The target is a DUF4232 domain-containing protein from Mycobacteroides.

Target sequence: MGGDGAAAEATQQRWQLLDRFSLTHLRRAAVIAVLVVTAAFGGLNQADIGTHISFGAPYENGPLVITPRSLRAVCDPSQVPRTAAAVVKIVKTGQVIALNASIENTSMRTVPFDVPLRKPNYRNTPDNIFELMSPPTSSNYAGVFAEQGPLTNADAISPGKSAEYTIIWTVPKSSSGNEFHIRMHNTELATTKTGAPAYLWRVAPDGGYGDLRASAEGCDKK

Starting binder sequence: SPDPNLTPAQRKRFVKEATEEVARLIEYIKGVLKKQENNPSFDEFRKEFERLKKEYEKAKKEKNLEDLRAVNFLLLKLLKQIYRKEDEQQ

Backbone model:
């Protein structure tokens, strides 16, 4: 069934293209095709190392299994756990976007959420395995908050633990209706040049990641 | 309202630790912003820094653990924004 439809569609598309093109359009199409082919060869390795993440489906980043549950624009503190509610209260000029996720640490070691994402790690400012890739800008720093027991900000997860987390970003309000692109970076325990464990988590050498793309569930402001 | 999962002793200890952590971060950011004191492209960062210092003082006076942690997060976010701006101008 699908094969017959695909062949017929390709044939019809060729006929339509021949009917519509002038020499100017053919030059533009050729330029676009070259750019697409160039991007495909130059970008295939990046696209091939990324995994699409769906809500409800587990993604393994190395030591962690991350199962995204929902993404929402947060309008009042009752929409987030206590651990994150104070951020919503204090933010005056932006929109809080919250990703709810289940996270399990399947390794035998404590795994931090903050790891260097770039090499070198300039300024020793912590980064996070959850990165907001789009909308663009300075809003890609994530806060990770445990849903139960807000004794500390969640900076790490203990071996074998499975818990619910809220990951937040603050974004400009003009961006709150956009599709969000959230990247979950793969990590591994670093080793020294001799192969012994360095006891420092880092972005995985293959550069792999999972990407979640979603619109945030809005808050009804009427 | 108080977090029902904390004993009074735990809350007191965590308030102290959070207060000290935020205080160190404020002093650090103050130094970073001083390097740009004559650069008007950092004015919005200075404005947000002053606002967050006021939120810190309020949270400290109230011994509000959740607000102290929120201010800590927002100060770290501000620091990353400052560093990004510096890198763009170098």
């Amino acid at each position: 069934m699908g094969g017959d439809g695909a062949a017929a569609e390709a044939t019809q598309q060729r006929w339509q293209l021949l009917d519509r093109f002038s020499l100017t359009h053919l030059r533009r199409a050729a330029v676009i095709a070259v750019l697409v082919v160039t991007a495909a060869f130059g970008g295939l390795n990046q696209a091939d190392i990324g995994t699409h993440i769906s809500f409800g489906a587990p993604y393994e980043n190395g030591p962690l299994v991350i199962t995204p549950r929902s993404l929402r624009a947060v309008c009042d503190p009752s929409q987030v756990p206590r651990t994150a509610a104070a951020v919503v209260k204090i933010v005056k000029t932006g929109q809080v976007i919250a990703l709810n996720a289940s996270i399990e640490n399947t390794s035998m070691r404590t795994v931090p959420f903050d790891v260097p994402l770039r090499k070198p790690n300039y300024r020793n400012t912590p980064d996070n395995i959850f990165e907001l890739m789009s909308p663009p800008t300075s809003s890609n720093y994530a806060g990770v908050f445990a849903e139960q027991g807000p004794l500390t900000n969640a900076d790490a997860i203990s071996p074998g633990k499975s818990a619910e987390y809220t990951i937040i970003w603050t974004v400009p309000k003009s961006s709150s209706g956009n599709e969000f692109h959230i990247r979950m970076h793969n990590t591994e325990l670093a080793t020294t040049k001799t192969g012994a464990p360095a006891y420092l988590w880092r972005v995985a050498p293959d550069g792999g990641y999972g990407d979640l793309r979603a619109s945030a569930e809005g808050c009804d402001k009427k | 309202s108080p977090d029902p999962n904390l004993t009074p002793a735990q809350r007191k200890r965590f308030v102290k630790e959070a207060t000290e952590e935020v205080a160190r971060l404020i002093e650090y950011i103050k130094g970073v912003l001083k390097k740009q004191e004559n650069n008007p492209s950092f004015d919005e960062f200075r404005k947000e820094f002053e606002r967050l210092k006021k939120e810190y003082e309020k949270a400290k006076k109230e011994k509000n653990l959740e607000d102290l942690r929120a201010v800590n997060f927002l100060l770290l976010k501000l620091l990353k924004q400052i560093y990004r701006k510096e890198d763009e101008q170098q």

Every structure and outcome here is computed, with no experiment behind it.

Q: Would the binder's Y83→F variant be a stronger or a weaker candidate for binding the target?

A: Much weaker, by prediction. Y83, in the binder's third helix, rests against target loop residues R123 and T125. Phenylalanine lacks only the hydroxyl, yet the variant cannot be placed reliably, which suggests this site prefers a polar group. The starting design remains the reference, on which new substitutions are made and judged.

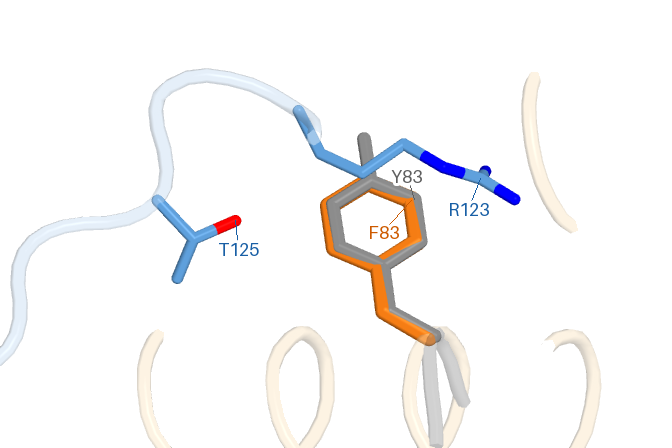
Y83→F overlaid on the earlier pose, with the old side chain gray, the new one orange and target R123 and T125 blue. The close-ups each come from a single predicted structure, whose polar contacts are dashed; the text follows the consensus of the predictions, so the two can differ.

Q: Would you keep the design with N5→L and K80→L, or drop it?

A: Drop it; predicted binding suffers. The binder's loop residue N5 only grazes target G149 to L151, while K80 in helix 3 forms a salt bridge with target D127 and touches Y141. Leucine removes the polar group from both. With no dependable pose, their effects cannot be separated.

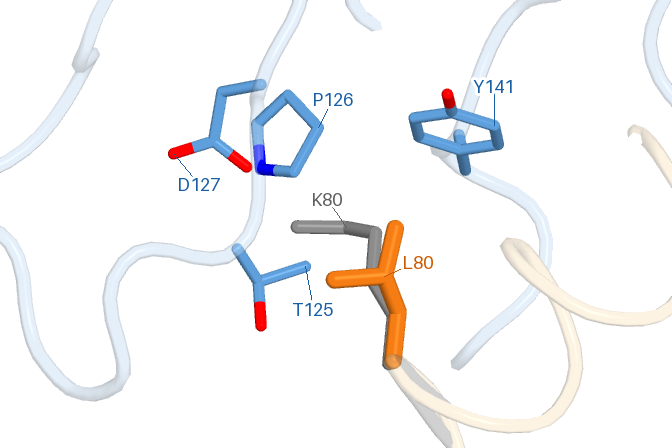
K80→L overlaid on the earlier pose, near target T125, P126, D127 and Y141.

Q: Could F73→I with L76→I weaken the interaction?

A: Yes, the model expects so, and we discard the pair. The binder's F73 nestles among target V87, Y141, A142, G143 and I168, with L76 also against Y141. Isoleucine lacks the broad ring and branches close to the backbone, so either substitution might spoil the fit. The variant's placement is uncertain.

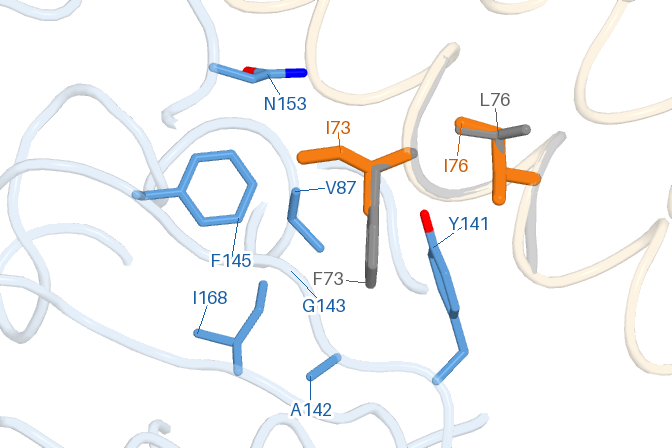
F73→I and L76→I overlaid on the earlier pose, with target V87, Y141, F145 and I168.

Q: Should S1→D go into the affinity-maturation round?

A: It is optional, as predicted binding is about the same, and we leave it out. The binder's first residue goes from brushing target R82 to making a backbone hydrogen bond with it. That bond, and new contacts from binder L6 and Q81, apparently add little.

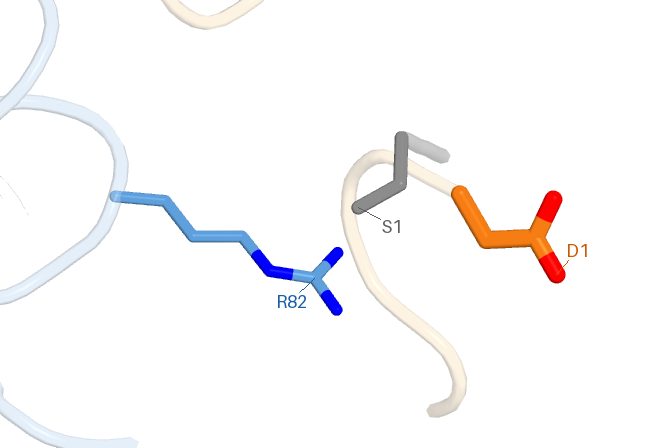
S1→D beside target R82.

Q: Sorry to bother you, but is Y83→Q a favourable change?

A: Yes, it is predicted to be favourable, and this design becomes the reference. Glutamine only skims target T125 in this model, where tyrosine lay against both R123 and T125. Elsewhere, binder E66 gains a salt bridge to target R82. A flexible polar side chain may let the helix settle better than a ring does.

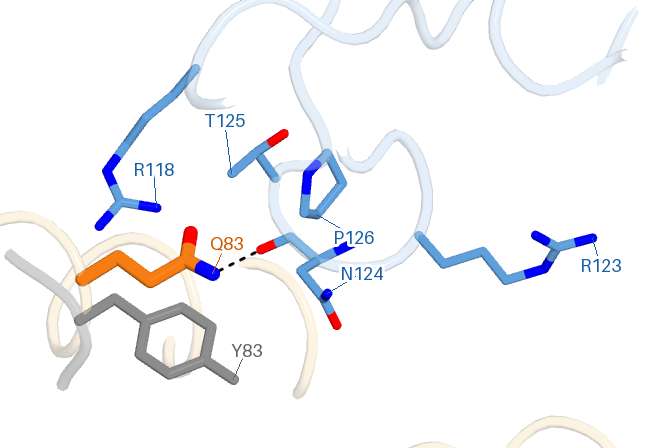
Y83→Q beside the target loop from R123 to P126.

Q: Would S1→G with R69→Q make a stronger or a weaker candidate?

A: Much stronger, the prediction says, so both enter the reference. The binder's G1 gains a backbone hydrogen bond to target R82. In helix 3, R69 touched target N153, whereas Q69 meets T83 and hydrogen-bonds to the backbone of L151. A shorter, uncharged side chain may suit that spot, though neither substitution is tested alone.

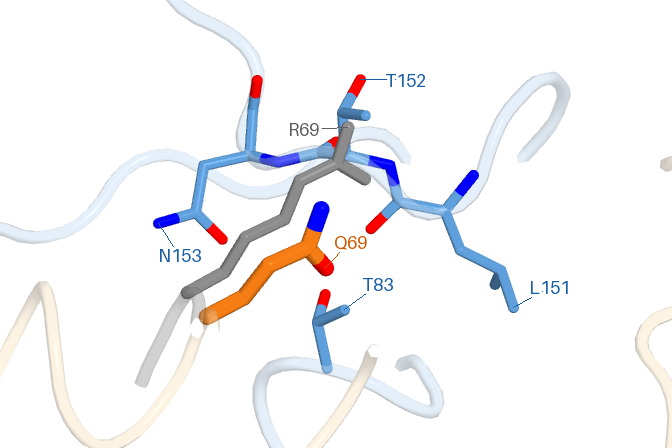
R69→Q with target T83, L151, T152 and N153.

Q: Would you keep Q81→M or drop it?

A: Drop it; modelled binding declines. The binder's Q81, in helix 3, hydrogen-bonds to target S138 and touches S139. Methionine still reaches S138 but loses the bond and the S139 contact. These serines probably favor a polar partner.

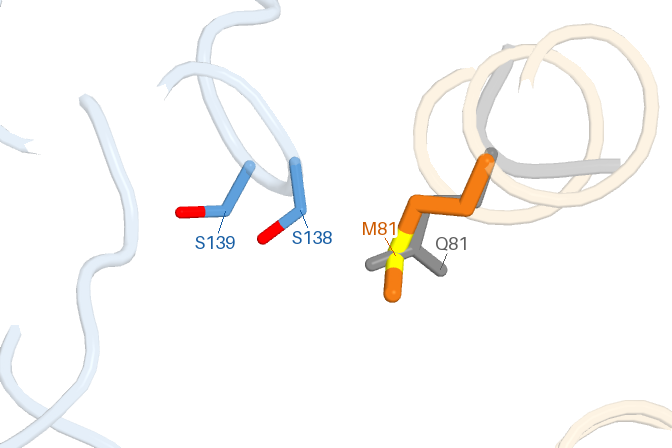
Q81→M beside target S138 and S139.

Q: Could E55→I with F73→I weaken the interaction?

A: Yes, the predicted loss is large, and neither stays. The binder's E55, in helix 2, leans on target I90, and F73 fills the hydrophobic patch around target V87 and I168. No trustworthy pose emerges. Both designs containing I73 fare poorly, but each carries another substitution that could be responsible.

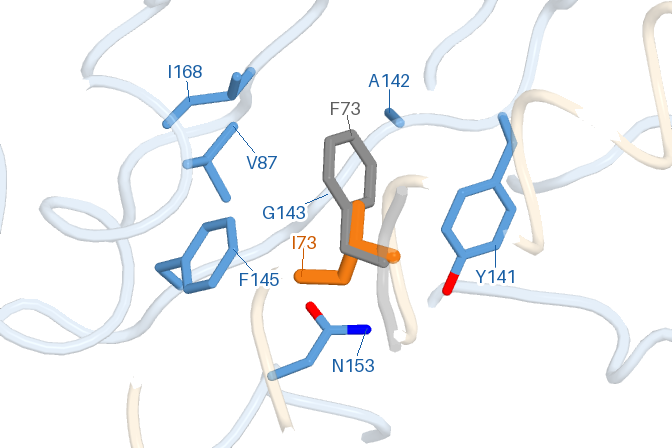
F73→I with target V87, Y141, F145 and I168.

Q: Should Q83→Y go into the next round?

A: No; it is predicted to undermine binding badly. In the current reference, binder Q83 touches target R123 and hydrogen-bonds to T125. Restoring tyrosine keeps only the R123 contact, and binder R84 loses its bond to the backbone of target T137. The ring may keep this end of the helix from seating well.

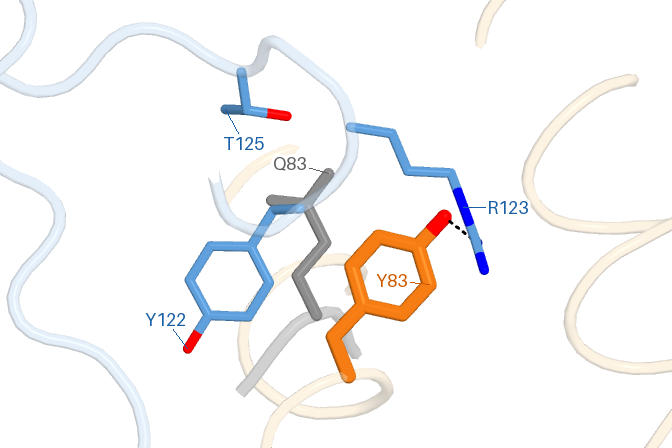
Q83→Y with target Y122, R123 and T125.

Q: Could you say whether D3→Y is favourable?

A: It is strongly unfavourable in the model, so D3 stays. This residue in the binder's opening loop lies against target L151, while tyrosine leaves L151 and just brushes R82. Binder F14 gains contact with target P150. These small changes do not explain so large a drop.

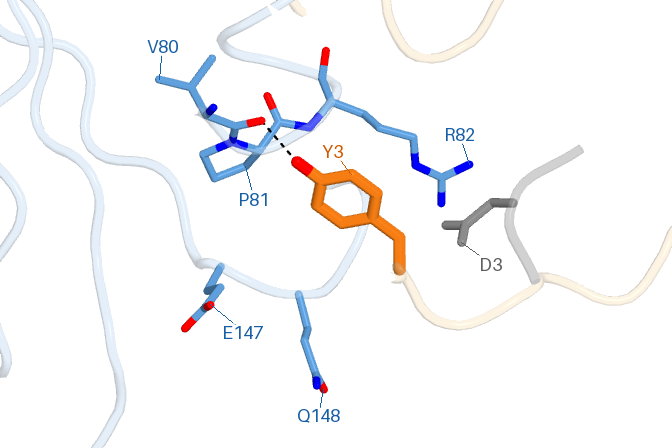
D3→Y, with the old binder overlaid on the new pose, near target V80, P81, R82, E147 and Q148.

Q: Would Q69→I with R84→P be a stronger or a weaker candidate?

A: Neither; it is computed to be about equivalent, and the reference stands. Binder I69 still meets target T83 but cannot make glutamine's hydrogen bond to L151. P84 gives up arginine's bond to target T137, and binder K80 slips off target T125. Neither bond seems essential, and proline may be tolerated because it comes late in helix 3.

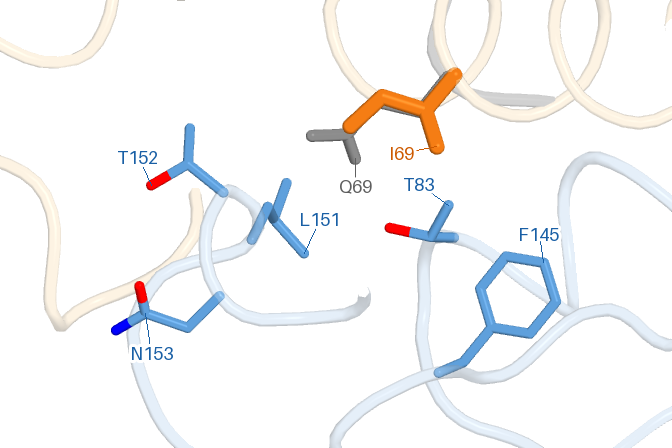
Q69→I with target T83, F145, L151, T152 and N153.

Q: Would you keep or drop L76→I with K80→R?

A: Drop the pair; predicted binding falls. Binder I76 still touches target Y141, and R80 keeps the salt bridge to target D127, but position 80 loses target T125 and binder F73 loses target A142. Similar chemistry in different shapes may disturb the fit, though either substitution could be the cause.

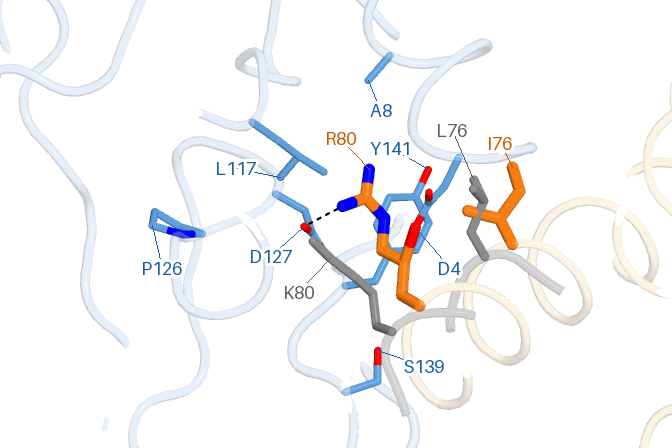
K80→R and L76→I with target P126, D127, S139 and Y141.

Q: Could R51→D with Q83→Y weaken the interaction?

A: Yes, severely, according to the model, so both are set aside. The binder's R51, in helix 2, hydrogen-bonds to the backbone of target I90 and lies against K92; the short aspartate holds neither. Y83 touches target R123 and T125 without glutamine's hydrogen bond. Q83→Y alone already causes a large predicted loss, so the share of R51→D is unclear.

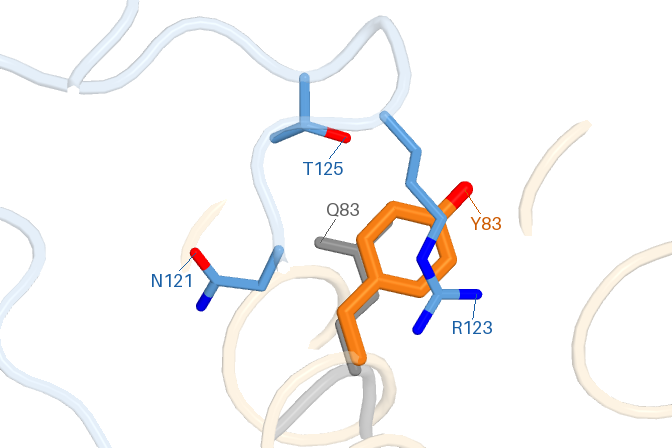
Q83→Y with target N121, R123 and T125.

Q: Should L76→M with K80→D go into the next round?

A: Yes; the pair is predicted to boost binding and joins the reference. Binder M76 keeps leucine's contact with target Y141 and extends to T125 and P126. D80 gives up lysine's salt bridge to target D127 and hydrogen-bonds to S139. Binder F73 also gains target F145, and binder R84 bonds to target N140. Flexible methionine may fill space that the shorter aspartate frees, but the credit belongs to the pair.

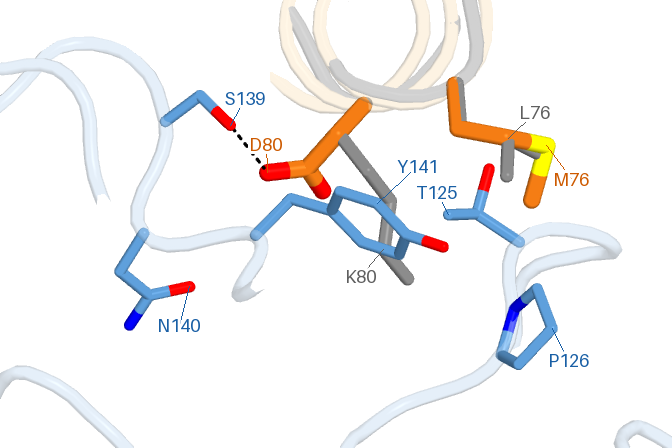
K80→D and L76→M, with the old binder overlaid on the new pose, near target T125, P126, S139 and Y141.

Q: May I ask whether E66→D with L74→D is favourable?

A: No, it is predicted to be very unfavourable, and we reject it. In helix 3, binder E66 forms a salt bridge with target R82 and touches T83 and L151, while binder L74 covers target I90 and V91. Aspartate shortens the first side chain and puts a charge into a hydrophobic contact at the second. Either could matter, and the model finds no convincing pose.

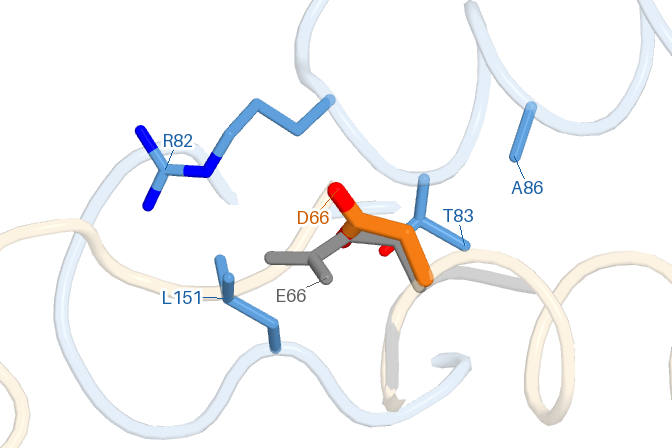
E66→D overlaid on the earlier pose, with target R82, T83, A86 and L151.

Q: Would R51→G be a stronger or a weaker candidate?

A: Weaker, by prediction, so R51 stays. Glycine loses the bond to target I90 and the contact with K92. The binder moves, gaining a salt bridge from its D80 to target R118, while its D67 and Q83 lose contact with target I90 and R123, respectively. Arginine's reach probably helps anchor helix 2.

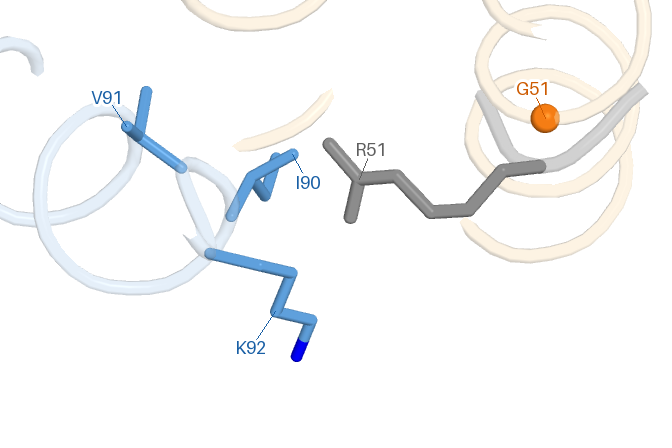
R51→G with target I90, V91 and K92.

Q: Would you keep E55→L or drop it?

A: Drop it; predicted binding suffers greatly. Leucine might look a natural partner for target I90, but it fails to hold glutamate's contact there. The binder repositions, its D67 losing target K89 and I90 and its F73 losing target A142. Glutamate may help set the binder's orientation, though the contacts do not show how.

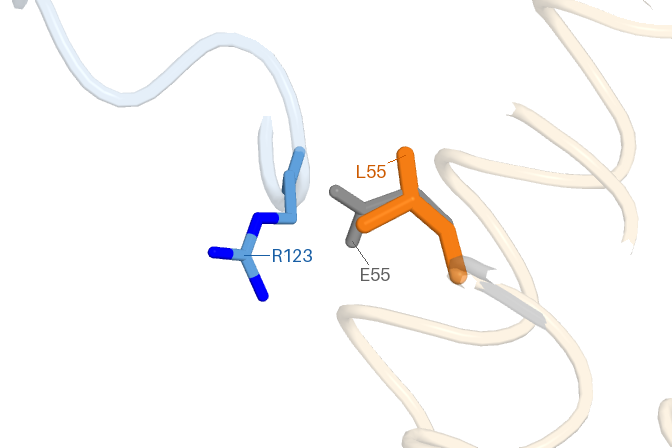
E55→L, with the old binder overlaid on the new pose and target R123 drawn.

Q: Could D87→N weaken the interaction?

A: Unlikely; it is expected to stay similar, and the reference keeps D87. At the end of the binder's helix 3, neutral asparagine loses the salt bridge to target R123 and only skims Y122. This peripheral charge pair seems to contribute little.

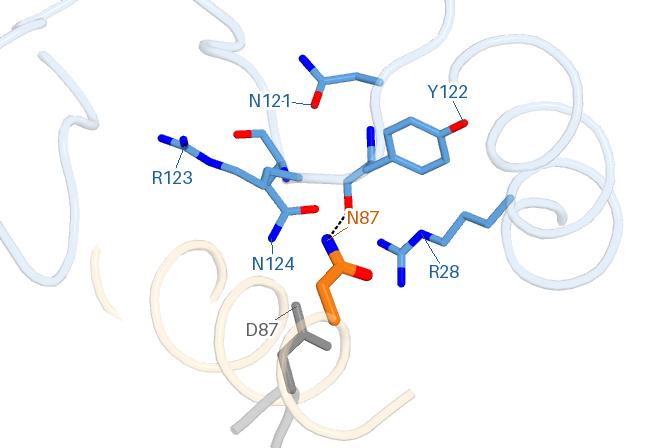
D87→N near target N121, Y122, R123 and N124.

The best design overall carries S1→G, R69→Q, L76→M, K80→D and Y83→Q. Its interface is modelled with confidence, and it is predicted to bind far better than the start.

Final binder sequence: GPDPNLTPAQRKRFVKEATEEVARLIEYIKGVLKKQENNPSFDEFRKEFERLKKEYEKAKKEKNLEDLQAVNFLLMKLLDQIQRKEDEQQ

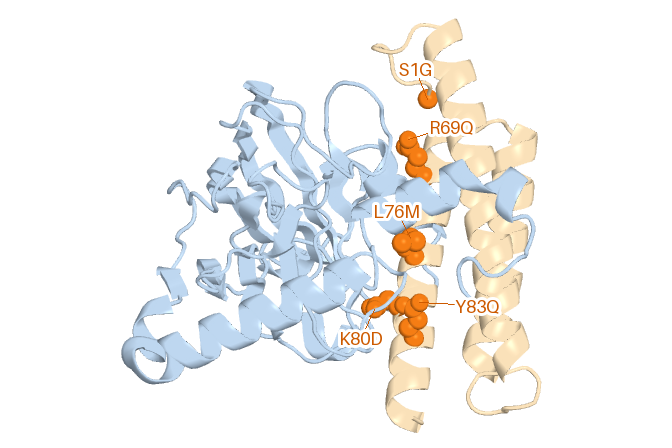
The final complex, with the target pale blue, the binder pale orange and side chains that differ from the start as orange spheres.

For this target, the predictions favor a binder whose third helix presents a hydrophobic centre with polar flanks. Binder F73 sits among target V87, Y141, F145 and I168, L74 covers target I90 and V91, and M76 reaches target T125, P126 and Y141. Designs with isoleucine at 73 or 76, or aspartate at 74, all fare worse, though always alongside another substitution.

On the flanks, the predictions favor binder Q83 toward target T125, Q81 toward target S138 and, paired with M76, D80 toward target S139. They also support keeping binder E66 near target R82, the G1 and Q69 pair, and R51 and E55 beside target I90. Binder positions 69, 84 and 87 appear to allow some variation. The clearest things to avoid are an aromatic ring at binder position 83 or 3, leucine at 55, methionine at 81 and glycine at 51.